# Designing a minibinder against 2-isopropylmalate synthase

The target is 2-isopropylmalate synthase, and the sequence used here may represent one domain of it.

Target sequence: MKFRSQVEPPEPMRGLEVPPEVVAALGGGARPPVTITVNGHSWKSRVAILRGRHLLGLSIANRRAAGVEIGEEVEVELELDTEPRVVAEPPDFARALDDDPLARAAYDDLTQSRKREHVRAVESAKKPETRRRRIEKVIATLRG

The starting design is a 75-residue minibinder that meets the target with two helices.

Starting sequence: QKEEEEEEEEEEEEEFFEYILEEYEQELQELEQGPGPGSQELKRLLKQEFRELKRQYRKYRKELEKRRKRKKKKQ

Predicted starting complex, target first:
Amino acid sequence: MKFRSQVEPPEPMRGLEVPPEVVAALGGGARPPVTITVNGHSWKSRVAILRGRHLLGLSIANRRAAGVEIGEEVEVELELDTEPRVVAEPPDFARALDDDPLARAAYDDLTQSRKREHVRAVESAKKPETRRRRIEKVIATLRG
Amino acid sequence: QKEEEEEEEEEEEEEFFEYILEEYEQELQELEQGPGPGSQELKRLLKQEFRELKRQYRKYRKELEKRRKRKKKKQ
Repeated sequence: MKFRSQVEPPEPMRGLEVPPEVVAALGGGARPPVTITVNGHSWKSRVAILRGRHLLGLSIANRRAAGVEIGEEVEVELELDTEPRVVAEPPDFARALDDDPLARAAYDDLTQSRKREHVRAVESAKKPETRRRRIEKVIATLRG
Repeated sequence: QKEEEEEEEEEEEEEFFEYILEEYEQELQELEQGPGPGSQELKRLLKQEFRELKRQYRKYRKELEKRRKRKKKKQ
């Protein structure tokens, strides 16, 4: 799906507005996960709603990668993200989950937000022993 | 009814901020873990945008609390 949108000023956020008919045509619901392409640069996001407006975030990192500035009108290509963003599992955490089928099943049922909390707790550990203990604690919590 | 629509709009606004803040956190994490040595300015600017968005969210939360107090006084 292609449309034109103006890169918005800082308030409420730096972003791109999506016409409601484009959101409906995607067929992924009101707030679908999407892949966005501007000037050949692609990134993943999710349609957010603010006061009836459908908005996509456009951080400075993505603005620089796309070569766009606030206030510029750009052509936006929008597609459903049929492979929604998966919370990346550190390899040692993933292995521990895979070694425990009950814990793996419970983890896979978590929301993205809760998955990110567990990953952050594991990755913020500075010492390997602390990291291992945090992984073990998460596994034990998941099993009940 | 109008009260139910206002509550739904307030929930949508809160979800909006939560999603956008999560996207910025993920972008910062990816940028800090990336092997690119020349991205210090970009990291700083992205952190600045994230800080501005958090400030807007706190202001929004305060405004929402004021609206809820005013609705209770009308009872």

The site spans strands, loops and helices. It includes the target's hydrophobic M13, A48, L50 and I60, its polar S45, S59 and N62, and arginines such as R31, R46, R63, R85 and R116.

All structures and changes in binding below come from computation, not experiment. Each step makes one or more substitutions in the baseline, the best design up to that point, and is compared with it.

## Step 1: Y19T

What happens when a tyrosine in the binder's first helix becomes threonine?

Result: Predicted affinity is higher. Binder Y19 rests against target R46, whereas the smaller T19 only grazes target R46 and A48. The contacts do not explain the gain, though the bulky ring may fit poorly here. Y19T enters the baseline.

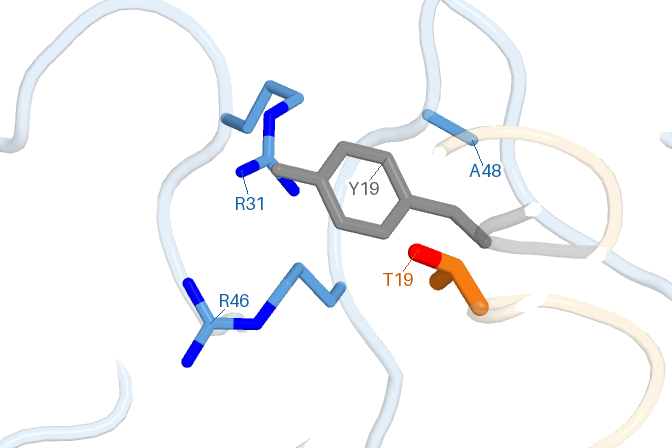
Y19T near target R31, R46 and A48, with the old side chain in gray, the new one in orange and target residues in blue. In every panel, a dashed line is a polar contact in that particular model; the text follows the consensus of the predictions, so the two can differ.

## Step 2: I20N/E23L/L42V

How does the binder respond to asparagine and leucine in its first helix and valine in its second?

Result: Predicted affinity is essentially unchanged. Binder N20 lies against target M13, as I20 does. Leucine at 23 cannot make the glutamate's hydrogen bonds to target S45 and the R46 backbone, and sits against target G57 instead. The shorter binder V42 keeps target A61 but loses I60. Salt bridges from binder E25 to target R120 and from binder E52 to target R14 also disappear. Gains and losses may cancel, and the baseline stays.

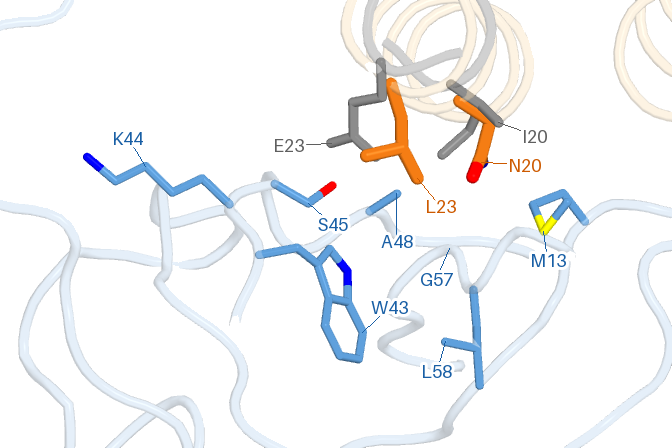
E23L and I20N with target M13, S45 and G57.

## Step 3: F17Y/I20N/E23Q

What if I20N comes with tyrosine at 17 and glutamine at 23?

Result: The predicted effect is positive. Binder position 17 has no lasting target contact with either ring, and N20 again meets target M13. Binder Q23 keeps the hydrogen bond to target S45 and trades the R46 backbone for that of K44. An amide can both donate and accept hydrogen bonds, which may suit this polar patch, but no substitution is isolated. All three are carried forward.

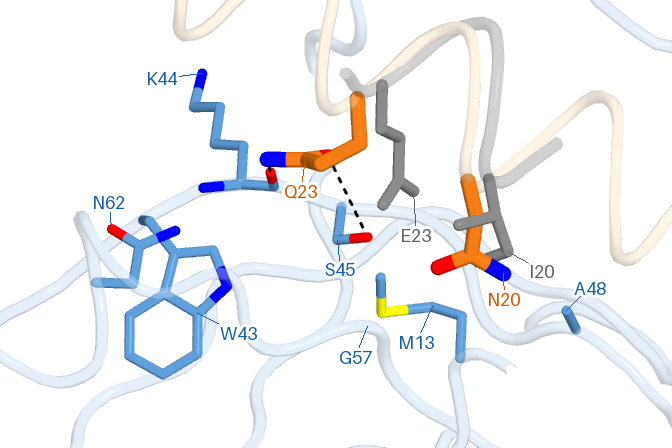
E23Q and I20N with target M13, K44, S45 and N62.

## Step 4: E18D/E22F/E27N

What follows from replacing three glutamates along the first helix?

Result: This combination has higher predicted affinity. Binder D18 stays against target T111 but lacks the glutamate's salt bridge to R114. Binder F22 gives up a hydrogen bond to the target S113 backbone and lays its ring against Q112, S113 and R116. Binder N27 keeps the hydrogen bond to target S59, loses the one to N62 and adds contact with A61.

Meanwhile, binder Q23 leaves the target K44 backbone and bonds to the S59 side chain and the backbones of G57 and S59. This rearranged network may contribute, although the credit belongs to the group. All three substitutions join the baseline.

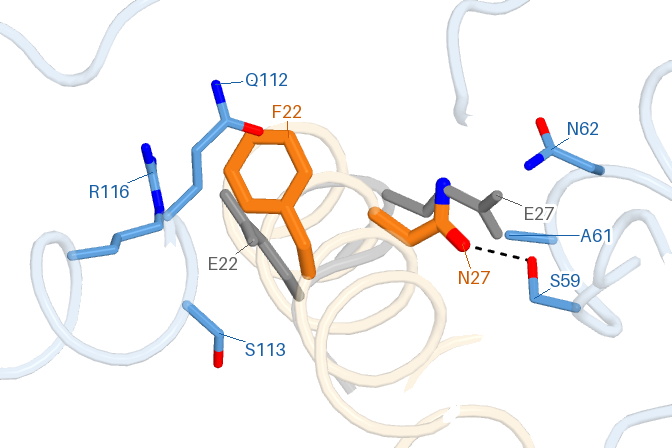
E22F and E27N with target S59, A61, N62, Q112, S113 and R116.

## Step 5: Q26D/E52S/L53S

How do an aspartate in the first helix and two serines in the second fare?

Result: Predicted affinity is much lower. Binder position 26 exchanges a hydrogen bond with target R116 for a salt bridge with R85. Binder S52 replaces a like-charge encounter with target E11 by a hydrogen bond, and S53 loses the leucine's faint contact with target M13. Several of these changes look attractive, so the contacts do not account for the drop. Serine favors helices less than glutamate or leucine does, and may loosen the second helix. The baseline stands.

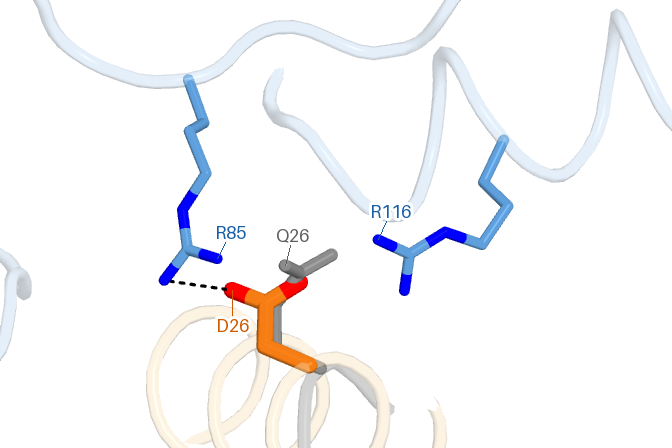
Q26D with target R85 and R116.

## Step 6: E49K

What does reversing the charge at binder position 49 do?

Result: The predicted effect is strongly negative. Binder E49, in the second helix, forms a salt bridge with target R63, accepts a hydrogen bond from the I60 backbone and leans against I60. The lysine variant cannot be placed reliably on the target, so its contacts are unknown. Lysine would face a like charge and could not accept that hydrogen bond, a likely reason for the loss. E49 stays.

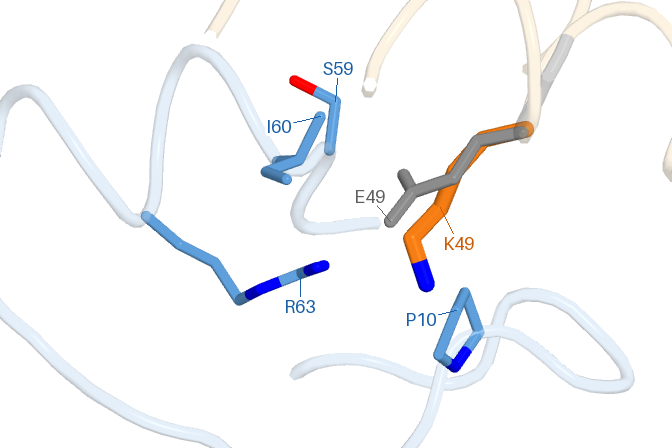
E49K overlaid on the baseline pose, with target S59, I60 and R63.

## Step 7: E12D

Does the length of the acidic side chain at binder position 12 matter?

Result: The predicted effect is neutral. Both acids form a salt bridge with target R31 and contact I49. The long, flexible arginine can probably reach either. The baseline keeps E12.

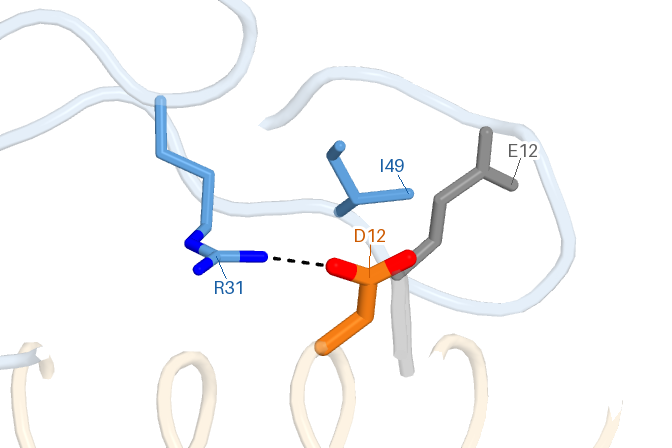
E12D with target R31 and I49.

## Step 8: Q1S

What happens when the binder's first residue becomes serine?

Result: Predicted affinity stays about level. Neither residue at this loop position makes a persistent target contact, which fits the lack of change. Q1S is not adopted.

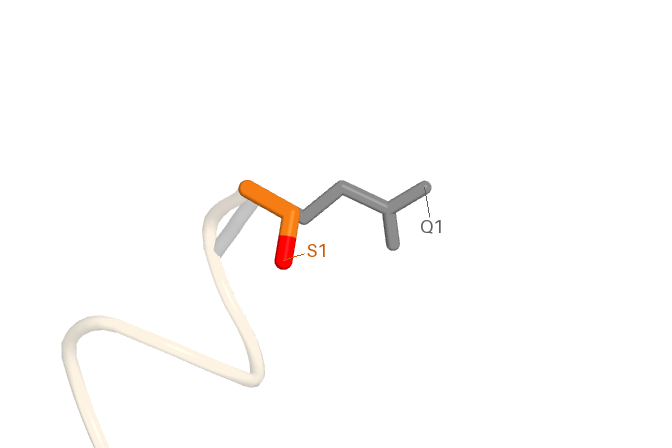
Q1S, with the earlier binder overlaid on the new pose and no target residue near enough to draw.

## Step 9: F22D

How does aspartate compare with phenylalanine at binder position 22?

Result: There is no appreciable change in predicted affinity. Binder D22 still touches target R116 but loses the ring's contacts with Q112 and S113. Those contacts seem dispensable, so the ring alone is unlikely to explain the gain in step 4. F22 remains in the baseline.

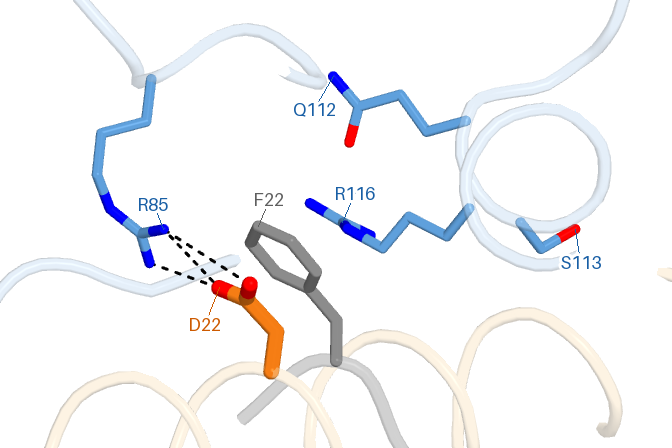
F22D with target Q112, S113 and R116.

## Step 10: E49Q

What if binder position 49 keeps its size but has no charge?

Result: Predicted affinity is far lower. Binder Q49 still lies against target I60, but the salt bridge to R63 and the hydrogen bond to the I60 backbone are gone. New salt bridges from binder E15 to target R46 and from binder E25 to target R116 do not compensate. Together with E49K, this suggests that the carboxylate itself matters. E49 is retained.

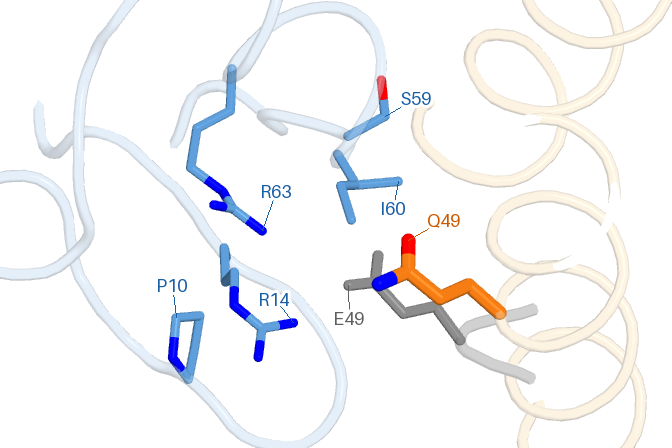
E49Q with target R14, I60 and R63.

## Step 11: F16Y/T19D/Q26R

How do a hydroxyl, an acid and a base added to the first helix play out?

Result: The predicted effect is large and negative. Binder Y16 keeps the phenylalanine's contacts with target P12, M13, A48 and L50, reaches L55, and hydrogen-bonds to the backbone of P12, M13 and R14. Binder D19 stays against target R46 and adds a salt bridge to R85. Binder R26 loses the hydrogen bond to target R116 and only brushes K44.

Arginine may be unwelcome on this basic surface, or aspartate may be costly to shield from water, but this step cannot separate the causes. The baseline is unchanged.

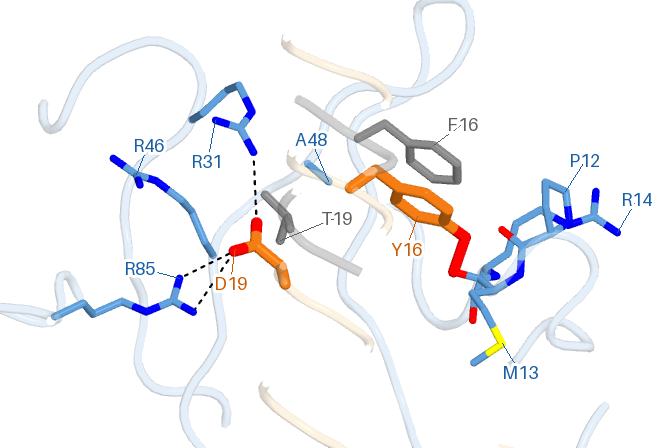
F16Y and T19D with target P12, M13, R14, R46 and R85.

## Step 12: D18H/T19P/E25L

What do histidine, proline and leucine do in the middle of the first helix?

Result: Predicted affinity is much lower, and no dependable binding geometry emerges. In the baseline, binder D18 meets target T111, T19 meets target R46, and E25 lies against target R116 near the like-charged E117. Proline lacks the backbone hydrogen that a helix needs, making T19P a plausible but unproven cause. None of these is kept.

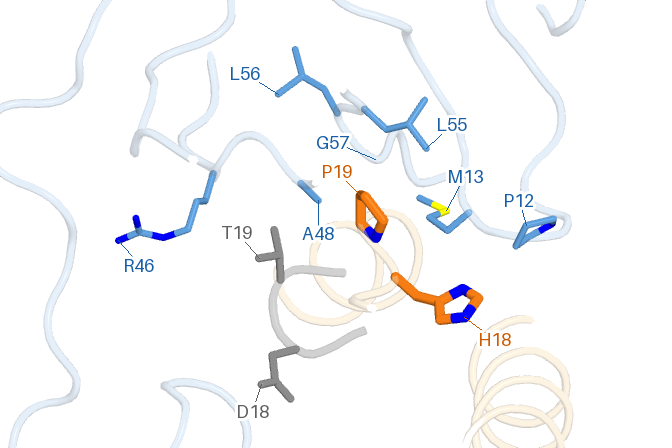
D18H and T19P overlaid on the baseline pose, with target M13, R46 and A48.

## Step 13: N27L

How does leucine compare with the similarly sized asparagine at binder position 27?

Result: The predicted effect is negative. Binder N27 hydrogen-bonds to target S59 and contacts A61, while L27 only skims S59 and N62. Binder Q23 also loses its bonds to target G57 and S59 and returns to the K44 backbone. A polar residue at 27 thus appears to support its neighbor as well as bonding directly. N27 stays.

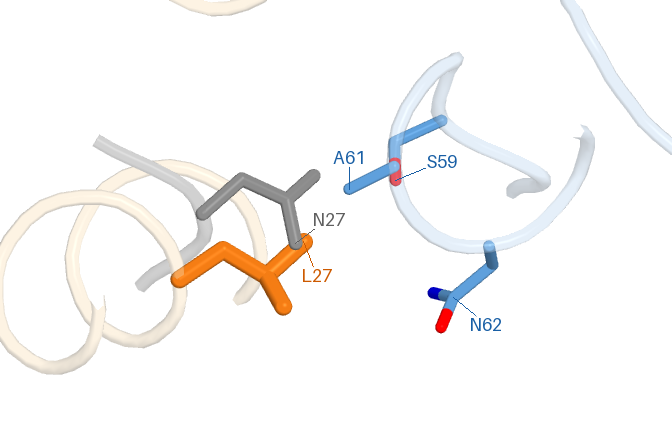
N27L with target S59, A61 and N62.

## Step 14: F16Y

What does tyrosine at binder position 16 do by itself?

Result: Predicted affinity is about the same. The ring stays against target M13, A48 and L50, loses P12, and shows none of the backbone hydrogen bonds of step 11. This hydrophobic patch seems to accept either ring, so the earlier drop probably involves T19D, Q26R or the combination. The baseline keeps F16.

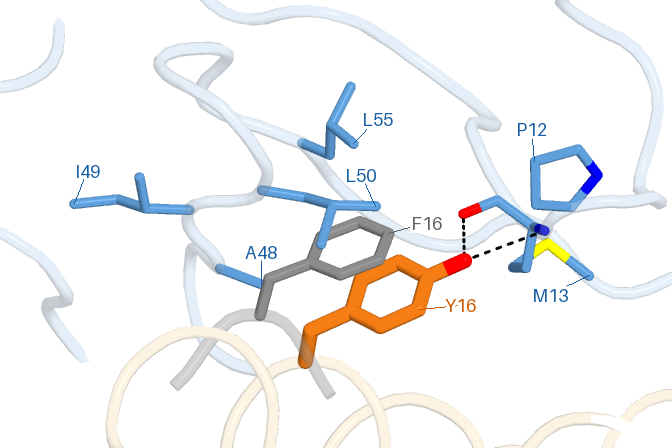
F16Y with target P12, M13, A48 and L50.

## Step 15: N20V/Q29H/E30L

What happens with valine, histidine and leucine at these first-helix positions?

Result: The variant is far lower in predicted affinity. Binder V20 has only marginal contact with target M13, and H29 loses the glutamine's hydrogen bond to target R116. Binder position 30 has no regular partner before or after. Binder Q23 also loses its hydrogen bond to target N62 and its close fit against S59. These losses may add up, but no single cause is established. The baseline holds.

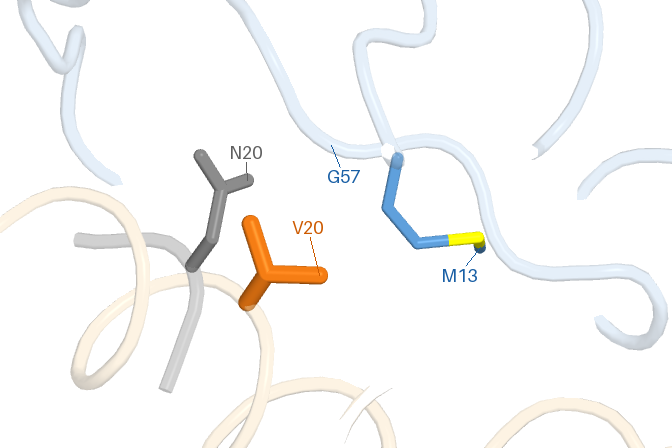
N20V with target M13 and G57.

## Step 16: E15R/L53M/Y57R

How does the binder fare with two more arginines and a methionine?

Result: The predicted effect is sharply negative. Binder position 15 moves from a light touch on target R31 to contact with T111, and M53 loses the leucine's slight contact with target M13. Binder R57 forms a salt bridge with target E117, where the tyrosine only grazes R114. Added positive charge near an arginine-rich surface may outweigh that bridge, though the substitutions are not tested separately. They are not carried forward.

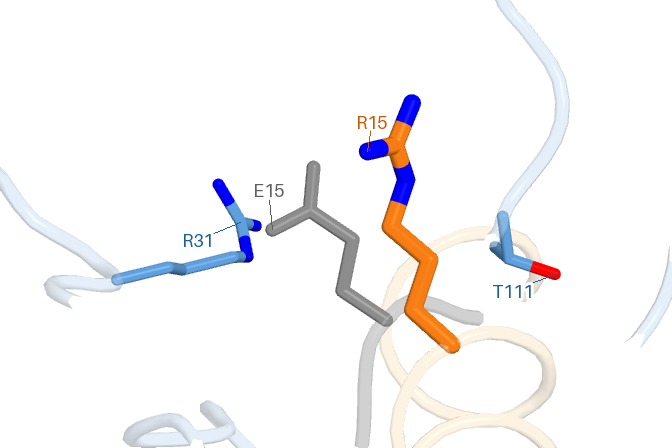
E15R with target R31 and T111.

## The final design

The best design is the baseline from step 4, carrying F17Y/E18D/Y19T/I20N/E22F/E23Q/E27N. Its predicted affinity is far higher than that of the start, and its interface is modelled with confidence.

Final sequence: QKEEEEEEEEEEEEEFYDTNLFQYEQNLQELEQGPGPGSQELKRLLKQEFRELKRQYRKYRKELEKRRKRKKKKQ

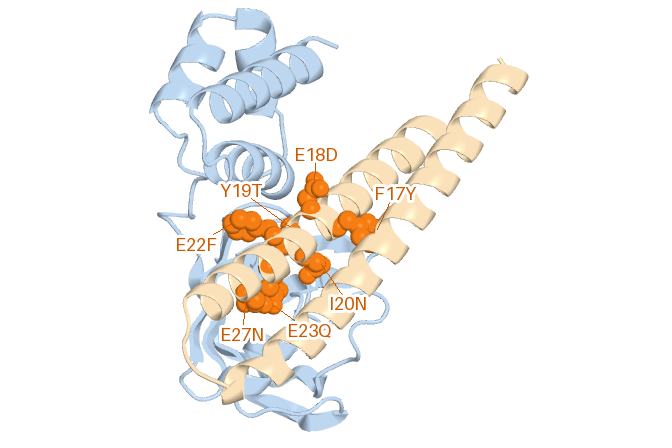
The whole final complex, with the target in pale blue, the binder in pale orange and side chains that differ from the start as orange spheres.

## What this target wants from a binder

The predictions most clearly favor glutamate at binder position 49, facing target R63 and the I60 backbone. Binder L42, L45 and L46 provide hydrophobic contact around target I60. On the first helix, the models favor an aromatic ring at 16 against target M13, A48 and L50, and threonine over tyrosine at 19. They also favor asparagine over leucine at 27, bonding to target S59 alongside binder Q23.

Either acid serves at binder position 12, opposite target R31, and position 22 accepts phenylalanine or aspartate. Binder Q26 and Q29 hydrogen-bond to target R116 and look worth keeping, though they are changed only in combinations.

The predictions argue against removing or reversing the charge at binder position 49 and against leucine at 27. With less certainty, they discourage proline within the first helix, serines at 52 and 53, and added arginines facing this basic site. A new salt bridge alone is a poor guide, since several variants gain one while their predicted affinity falls.